Sequence changes in a minibinder against a Beta-Ig-H3/fasciclin protein from Ktedonobacter

The target was a Beta-Ig-H3/fasciclin protein from Ktedonobacter, possibly a single domain of it. Its sequence was: MFTPFHTKREKLMERIIDILEERSYPYTFHDLDALVRAVGLEYLLQEDTQITLFAPHDQVLNELKDVNEFDLLRHLSKLKYLLDYHIVPERISLADLRREAEQSHSTTIQLQTSTGRLLTIDMRNPMRVGGVPVLEADLFASNGVIHTLDGLLMPPDLDLKEFLQPGGQHRASVYNPDELMRYEAQGPGA

The site combined greasy and charged surface. Ala34, Leu35 and Ala38 lay on target helices, as did Leu72, Leu73 and Leu76. Around them stood the target's His30, Asp31, Asp33, Arg37, Lys65 and Arg74, with Asp71 and His75 in loops.

The binder was a 64-residue minibinder, starting from: MTEDERVMRAAIEIFQQILGDKNFRVSPEAEEVLRKLEARKGGNPDIGSAYITLRNLFGYLKRR

Predicted complex (target, then binder):
């Protein structure tokens, strides 16, 4: 008699970790998915607490990894700290950011990341997070929201120069906000 | 170049191959590097960090 209800669960909304694993368009997050699992952070992206993830997409991370001198592997705690800088422990949508900017009469907002360090949001067009353009905002999940970035956020007190060859700035500078003239963010698609 | 340095260089190369290749498969050569990391982790904290990281990734990649 009763078969109509093995719908198993309406998948009303995916979790953040599911989006990182499964999203195929317009941007993918396979490298970020692998990195969060490598350092044991995937549990934050599975829990029911509300967070905001500023997510570098695969093209950004893939080009950074073409530089063989980058040695995140030696410093697991620094890799984890870098990833925590991309996480804010509350759900913050684009509408929330715009409302805060209007109330403060400012084009910039500061958010406290999971590292405790501040991240500056520039609400001008294109919106920039830590100087990095946002390509797609408001990927809502059941446990938070993802905003897709066109670069990697660098905590102010993390010196990644220890991992980079002197003069190897070429790939990093392509995603440096100061070189935006050479690089145009892809439209978010639909 | 020491054996620790050689093993770490091999581990770094595997890590970088995993990043940027969504279809990366754990090869017998990669498994050998993981075994070398495990054998040497007690004497070198960098190797210990690399071992934990690649073990976690290999577990994920095999399950994927």
């Amino acid at each position: 008699m009763f078969t109509p209800f093995h719908t198993k669960r309406e998948k009303l909304m995916e979790r953040i970790i599911d989006i990182l694993e499964e999203r195929s368009y317009p941007y993918t997050f396979h490298d970020l998915d692998a990195l969060v699992r490598a350092v044991g952070l995937e549990y934050l992206l599975q829990e029911d607490t509300q967070i905001t993830l500023f997510a570098p997409h695969d093209q950004v991370l893939n080009e950074l990894k073409d530089v063989n001198e980058f040695d995140l592997l030696r410093h697991l705690s620094k890799l984890k700290y870098l990833l925590d800088y991309h996480i804010v422990p509350e759900r913050i949508s684009l509408a929330d950011l715009r409302r805060e900017a209007e109330q403060s009469h400012s084009t910039t907002i500061q958010l406290q990341t999971s590292t405790g360090r501040l991240l500056t949001i520039d609400m001008r067009n294109p919106m920039r997070v830590g100087g990095v353009p946002v390509l797609e905002a408001d990927l809502f999940a059941s446990n938070g929201v993802i905003h897709t970035l066109d670069g990697l956020l660098m905590p102010p007190d993390l010196d990644l120069k220890e991992f980079l060859q002197p003069g190897g700035q070429h790939r990093a500078s392509v995603y440096n906000p100061d070189e935006l003239m050479r690089y145009e963010a892809q439209g978010p698609g639909a | 170049m020491t054996e620790d340095e050689r093993v770490m260089r091999a581990a770094i190369e595997i890590f970088q191959q995993i990043l940027g290749d969504k279809n990366f498969r754990v090869s017998p050569e990669a498994e050998e590097v993981l075994r070398k990391l495990e054998a040497r982790k007690g004497g070198n904290p960098d190797i210990g960090s690399a071992y934990i990281t690649l073990r976690n990734l290999f577990g994920y990649l095999k399950r994927r």

Its helix 1 used Ile12, Phe15 and Leu19 against the target's leucines and Lys65. Its helix 3 placed Asp46 by the target's Arg74, Thr53 by Leu73 and Leu76, and Asn56, Leu57 and Tyr60 along the stretch from Asp33 to Ala38. Structures and binding effects alike were computed here, never measured, so whether any of these designs really binds is unknown. Each trial altered the running best, and only a better-ranked variant replaced it.

Trial 1. A11K + L19M ranked worse, and the running best stayed as it was. Both positions were on helix 1, where Ala11 made slight contact with the target's Leu73 and Leu19 rested against Leu35 and Lys65. The variant's placement was too uncertain to read new contacts. Lys11 may have put an unwelcome charge near Leu73, but the two replacements could not be separated.

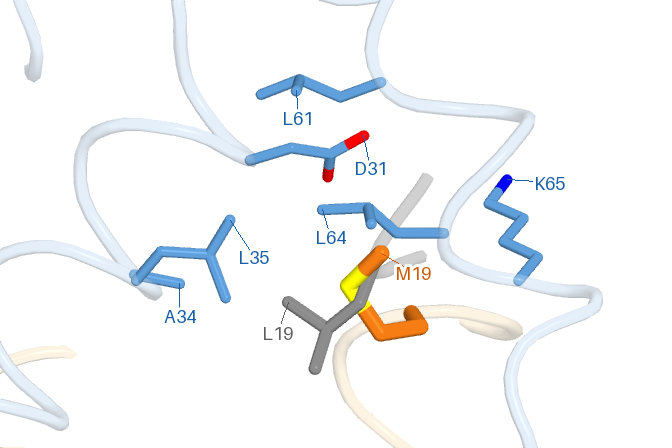
L19M near the target's Leu35, Leu61 and Lys65, with the old side chain gray, the new one orange and target residues blue. Throughout, dashed lines are the polar contacts of just the one model drawn; the text counts only contacts that most of the models share.

Trial 2. With Y60Q, binding was predicted to diminish, so the replacement was not carried forward. Tyr60, on helix 3, had hydrogen-bonded to the target's Asp33 and lain against Arg37. Gln60 is polar but has no aromatic ring, and losing that surface beside Arg37 probably mattered. The model gave no dependable new contacts.

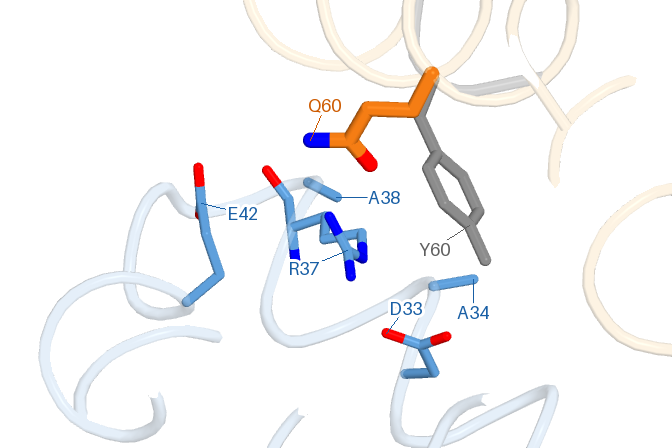
Y60Q near the target's Asp33, Arg37 and Ala38, with the variant laid onto the earlier design's pose.

Trial 3. The pair F15V + Q16D gave a weaker modelled interaction, and the running best was unchanged. On helix 1, Phe15 had covered the target's Leu35, Leu72 and Leu73, while Gln16 only grazed Glu69. Val15 offers less nonpolar surface and Asp16 adds a negative charge near a negative residue; either could have contributed, and the trial did not say which. The variant's own contacts were unclear.

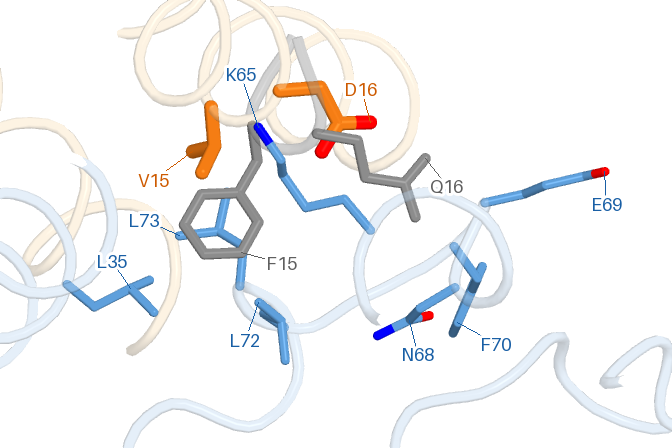
F15V and Q16D near the target's Leu35, Glu69, Leu72 and Leu73.

Trial 4. L19V + L57E ranked worse and was dropped. Leu19 on helix 1 had sat against the target's Leu35 and Lys65, and Leu57 on helix 3 against Ala34 and Ala38. A charged Glu57 would probably suit those two alanines poorly, though the smaller Val19 may also have cost something. No reliable interface was modelled for the pair.

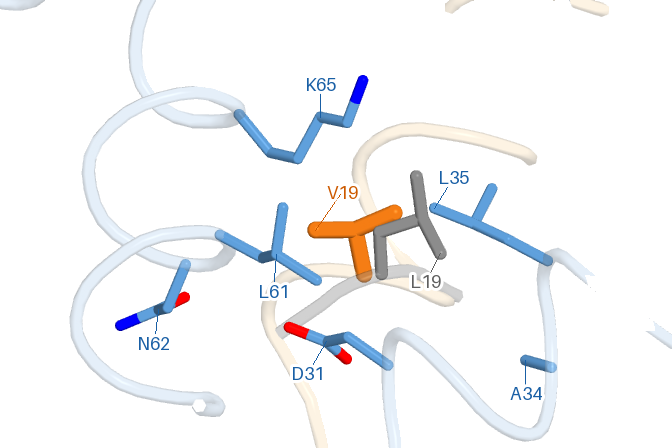
L19V near the target's Leu35 and Lys65, with the variant laid onto the earlier design's pose.

Trial 5. A50K was predicted to diminish binding, leaving the running best in place. Ala50, on helix 3, had made only light contact with the target's Leu73. Lysine is much longer and charged, so it may have been hard to accommodate against that leucine. Where Lys50 would settle could not be judged from the model.

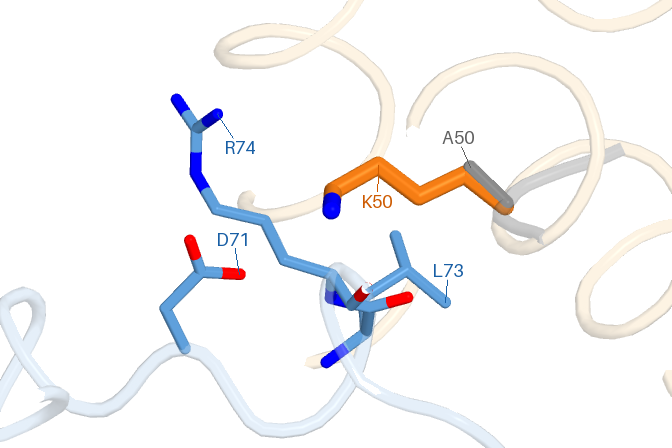
A50K near the target's Asp71, Leu73 and Arg74, with the variant laid onto the earlier design's pose.

Trial 6. T53I was predicted to boost binding by a large margin and became the new running best. Thr53, on helix 3, had touched the target's Leu73 and Leu76, and Ile53 touched the same two. The binder's neighbouring Leu54 also gained contact with Leu73. The likely benefit was a larger side chain covering more of the leucine surface.

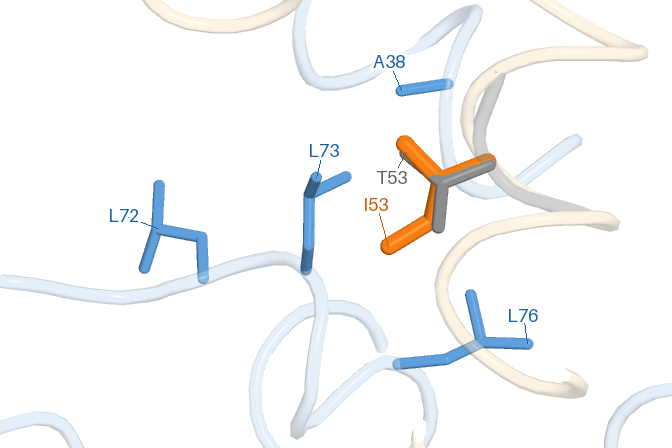
T53I near the target's Leu72, Leu73 and Leu76, with the old binder laid onto the new pose.

Trial 7. L19S made the modelled interaction far weaker and was not kept. Leu19 had rested against the target's Leu35 and Lys65, and its backbone had hydrogen-bonded to Lys65. Ser19 kept only a slight touch on Lys65, the binder shifted, and its Lys22 lost contact with the target's His30. A small polar side chain probably could not replace leucine's nonpolar bulk. This time position 19 was changed alone.

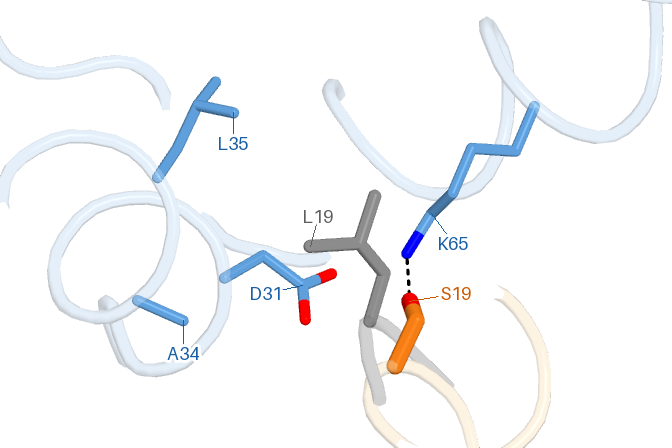
L19S near the target's Asp31, Ala34, Leu35 and Lys65.

Trial 8. P45F + S49L ranked far worse, so the running best stood. Both residues were on helix 3. Pro45 had no steady contact with the target, whereas the side chain of Ser49 hydrogen-bonded to the backbone of Leu73 and Leu76 and lay against Arg74. Leu49 cannot make side-chain hydrogen bonds, which may explain part of the loss, but Phe45 came with it. The new contacts could not be resolved.

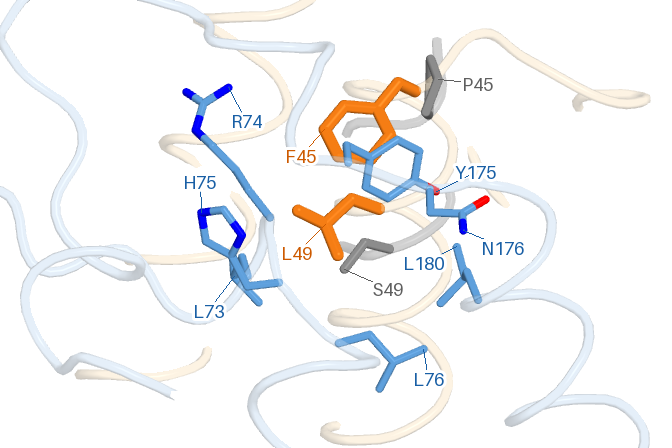
P45F and S49L near the target's Leu73, Arg74, Leu76 and Leu180, with the variant laid onto the earlier design's pose.

Trial 9. For N56Y, binding was predicted to drop sharply, and the replacement was discarded. Asn56, on helix 3, had used its side chain to hydrogen-bond to the backbone of the target's Ala38, which it also touched. Tyrosine is far bulkier and lacks asparagine's amide, so it probably could not stand in for it. The model did not settle on a trustworthy arrangement.

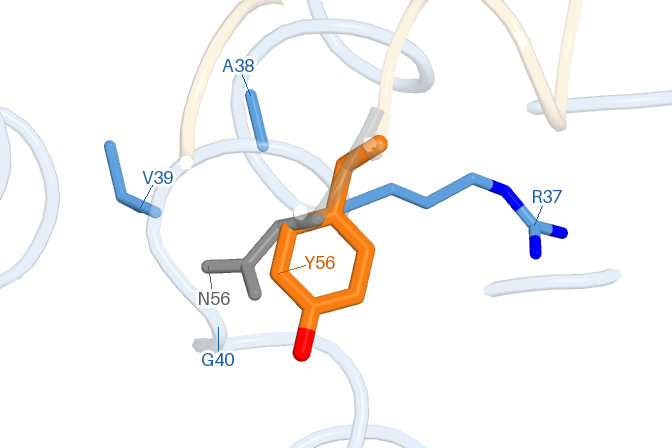
N56Y near the target's Arg37, Ala38, Val39 and Gly40.

Trial 10. I12K + G59S ranked better and became the new running best. On helix 1, Ile12 had lain against the target's Asp71 and Leu73; Lys12 made only light contacts, with Glu69, Phe70, Asp71 and Leu73. Position 59, on helix 3, had no steady target contact before or after. Lysine's positive charge near Glu69 and Asp71 may have helped, but the share due to Ser59 remained unknown.

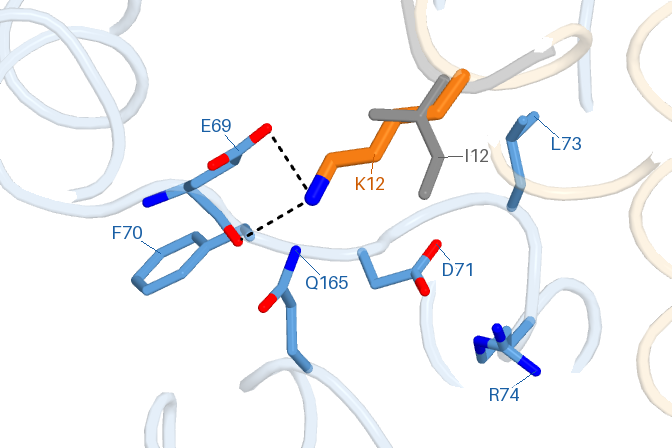
I12K near the target's Glu69, Asp71, Leu73 and Arg74.

Trial 11. D46L was predicted to diminish binding greatly, and the running best did not change. Asp46, on helix 3, had formed a salt bridge with the target's Arg74. Leu46 still touched Arg74 but, being uncharged, could not keep the bridge. Elsewhere Lys12 gained a salt bridge with the target's Asp71 and closer contact with Leu73, which evidently did not make up for the loss in the prediction.

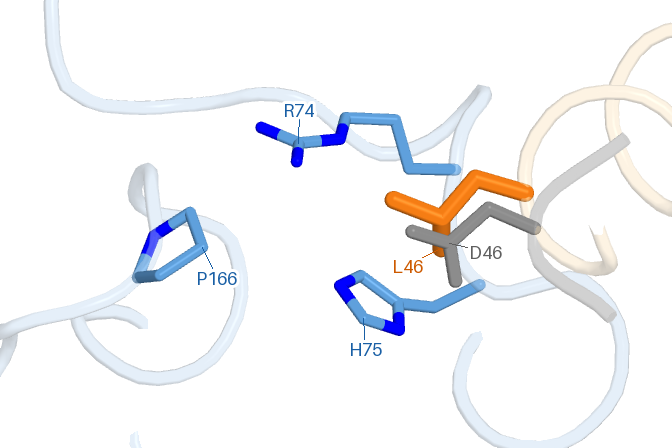
D46L near the target's Arg74, His75 and Pro166.

Trial 12. With I53Q the modelled interaction got stronger, and this variant became the running best. Ile53 had covered the target's Leu73 and Leu76. Gln53 held both contacts, added Ala38, and its side chain hydrogen-bonded to the backbone of Leu72 and Leu73. Glutamine is about as large as isoleucine but polar, so it could probably cover the leucines and bond to the backbone as well.

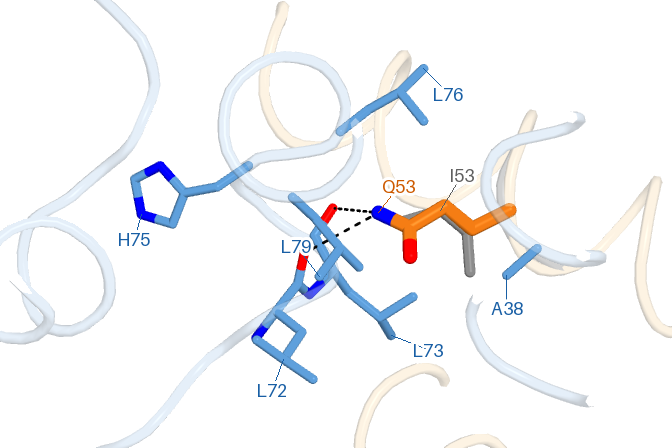
I53Q near the target's Ala38, Leu72, Leu73 and Leu76, with the old binder laid onto the new pose.

Trial 13. S49Y + Y60W ranked about the same, and the running best was retained. Ser49 had hydrogen-bonded to the backbone of the target's Leu73, His75 and Leu76; Tyr49 instead reached Leu76, Glu179, Leu180 and Tyr183, with a hydrogen bond to Glu179. Tyr60 had bonded to Glu21 and lain against Arg37, while Trp60 met Asp33, Ala34 and Arg37. The binder's Leu54 lost its contact with Leu73. Gains and losses seemingly balanced.

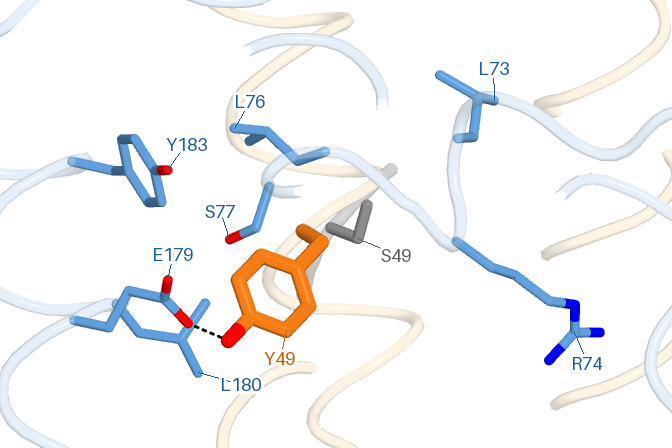
S49Y near the target's Leu73, Leu76, Glu179, Leu180 and Tyr183.

Trial 14. L19A + L57A ranked far worse and was set aside. By now Leu19 contacted the target's Lys65, through its backbone hydrogen bond and its side chain, and Leu57 still covered Ala34 and Ala38. Alanine is smaller at both places, so nonpolar contact was probably lost, though the pair did not show where most of the damage arose. The variant's pose was not dependable.

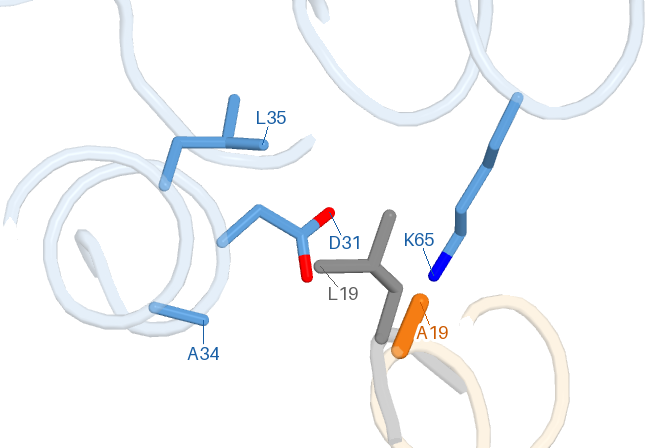
L19A near the target's Asp31, Ala34, Leu35 and Lys65, with the variant laid onto the earlier design's pose.

Trial 15. N56D gave a far weaker modelled interaction, so Asn56 remained. Its side chain was still hydrogen-bonded to the backbone of the target's Ala38. Aspartate is nearly the same size but negatively charged and without the amide, which suggests that size alone was not enough here. No firm contacts could be assigned to Asp56.

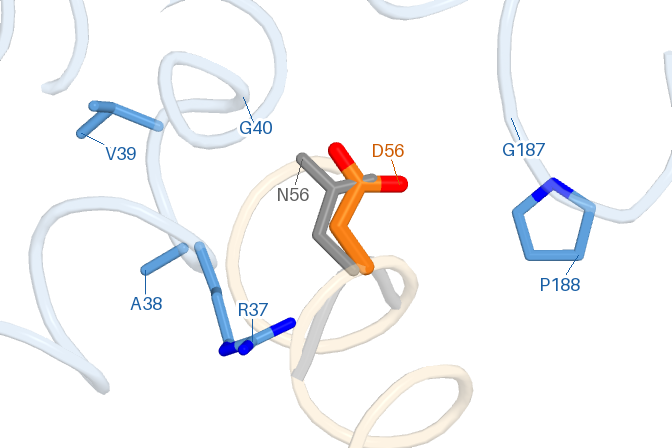
N56D near the target's Arg37, Ala38, Val39 and Gly40, with the variant laid onto the earlier design's pose.

Trial 16. P45Y was predicted to diminish binding greatly, and the running best was kept. Pro45, near the start of helix 3, had no steady contact with the target, so the contacts do not explain the result. The placement of Tyr45 was itself uncertain.

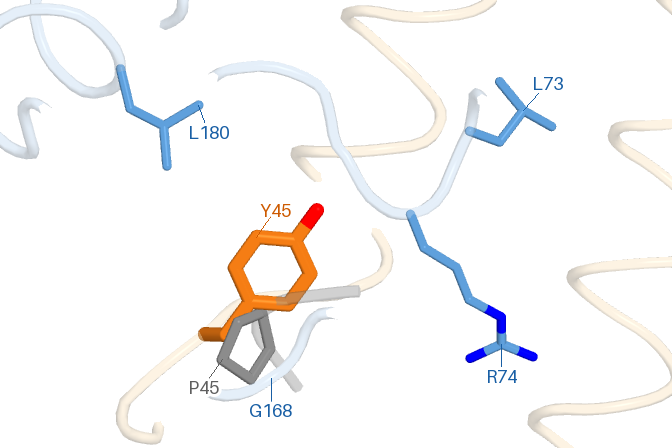
P45Y near the target's Leu73, Arg74, Gly168 and Leu180, with the variant laid onto the earlier design's pose.

The overall best was the variant from trial 12, which carried I12K, T53Q (reached through Ile53) and G59S and ranked far better than the start. Its sequence was: MTEDERVMRAAKEIFQQILGDKNFRVSPEAEEVLRKLEARKGGNPDIGSAYIQLRNLFSYLKRR

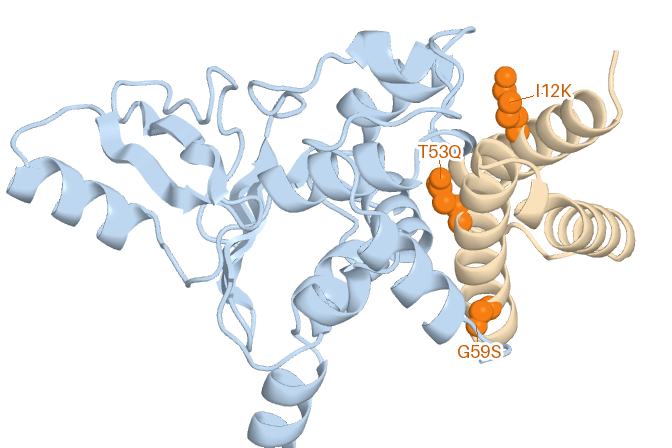
The whole final complex, target pale blue and binder pale orange, with the side chains that differ from the start as orange spheres.

What this target wants from a binder

The predictions favored a helix 3 that joins polar bonds to close coverage. Position 53 did best with a sizeable side chain over the target's Leu73 and Leu76, and better still when, as with glutamine, it also bonded to the backbone there. Position 56 favored asparagine beside Ala38; neither tyrosine nor aspartate replaced it. Position 46 called for a negative charge facing Arg74.

Position 60 favored an aromatic residue near Arg37: glutamine ranked worse, while tryptophan was tolerated alongside S49Y. Position 49 seemed to suit a side chain able to hydrogen-bond, since serine and tyrosine both served, though the poor result with leucine came together with P45F. Position 57 probably wants a nonpolar side chain of leucine's size against Ala34 and Ala38, but it was only ever changed together with position 19.

On helix 1, leucine was the best residue tried at position 19, and serine alone was clearly poor there. Phe15 covered Leu35, Leu72 and Leu73 and is best kept, though its only test was shared. Lysine at position 12, near Glu69 and Asp71, looked favorable, with the same caution.

The predictions advised against lysine at position 50, and against replacing Pro45 with tyrosine even though it lacked steady target contact.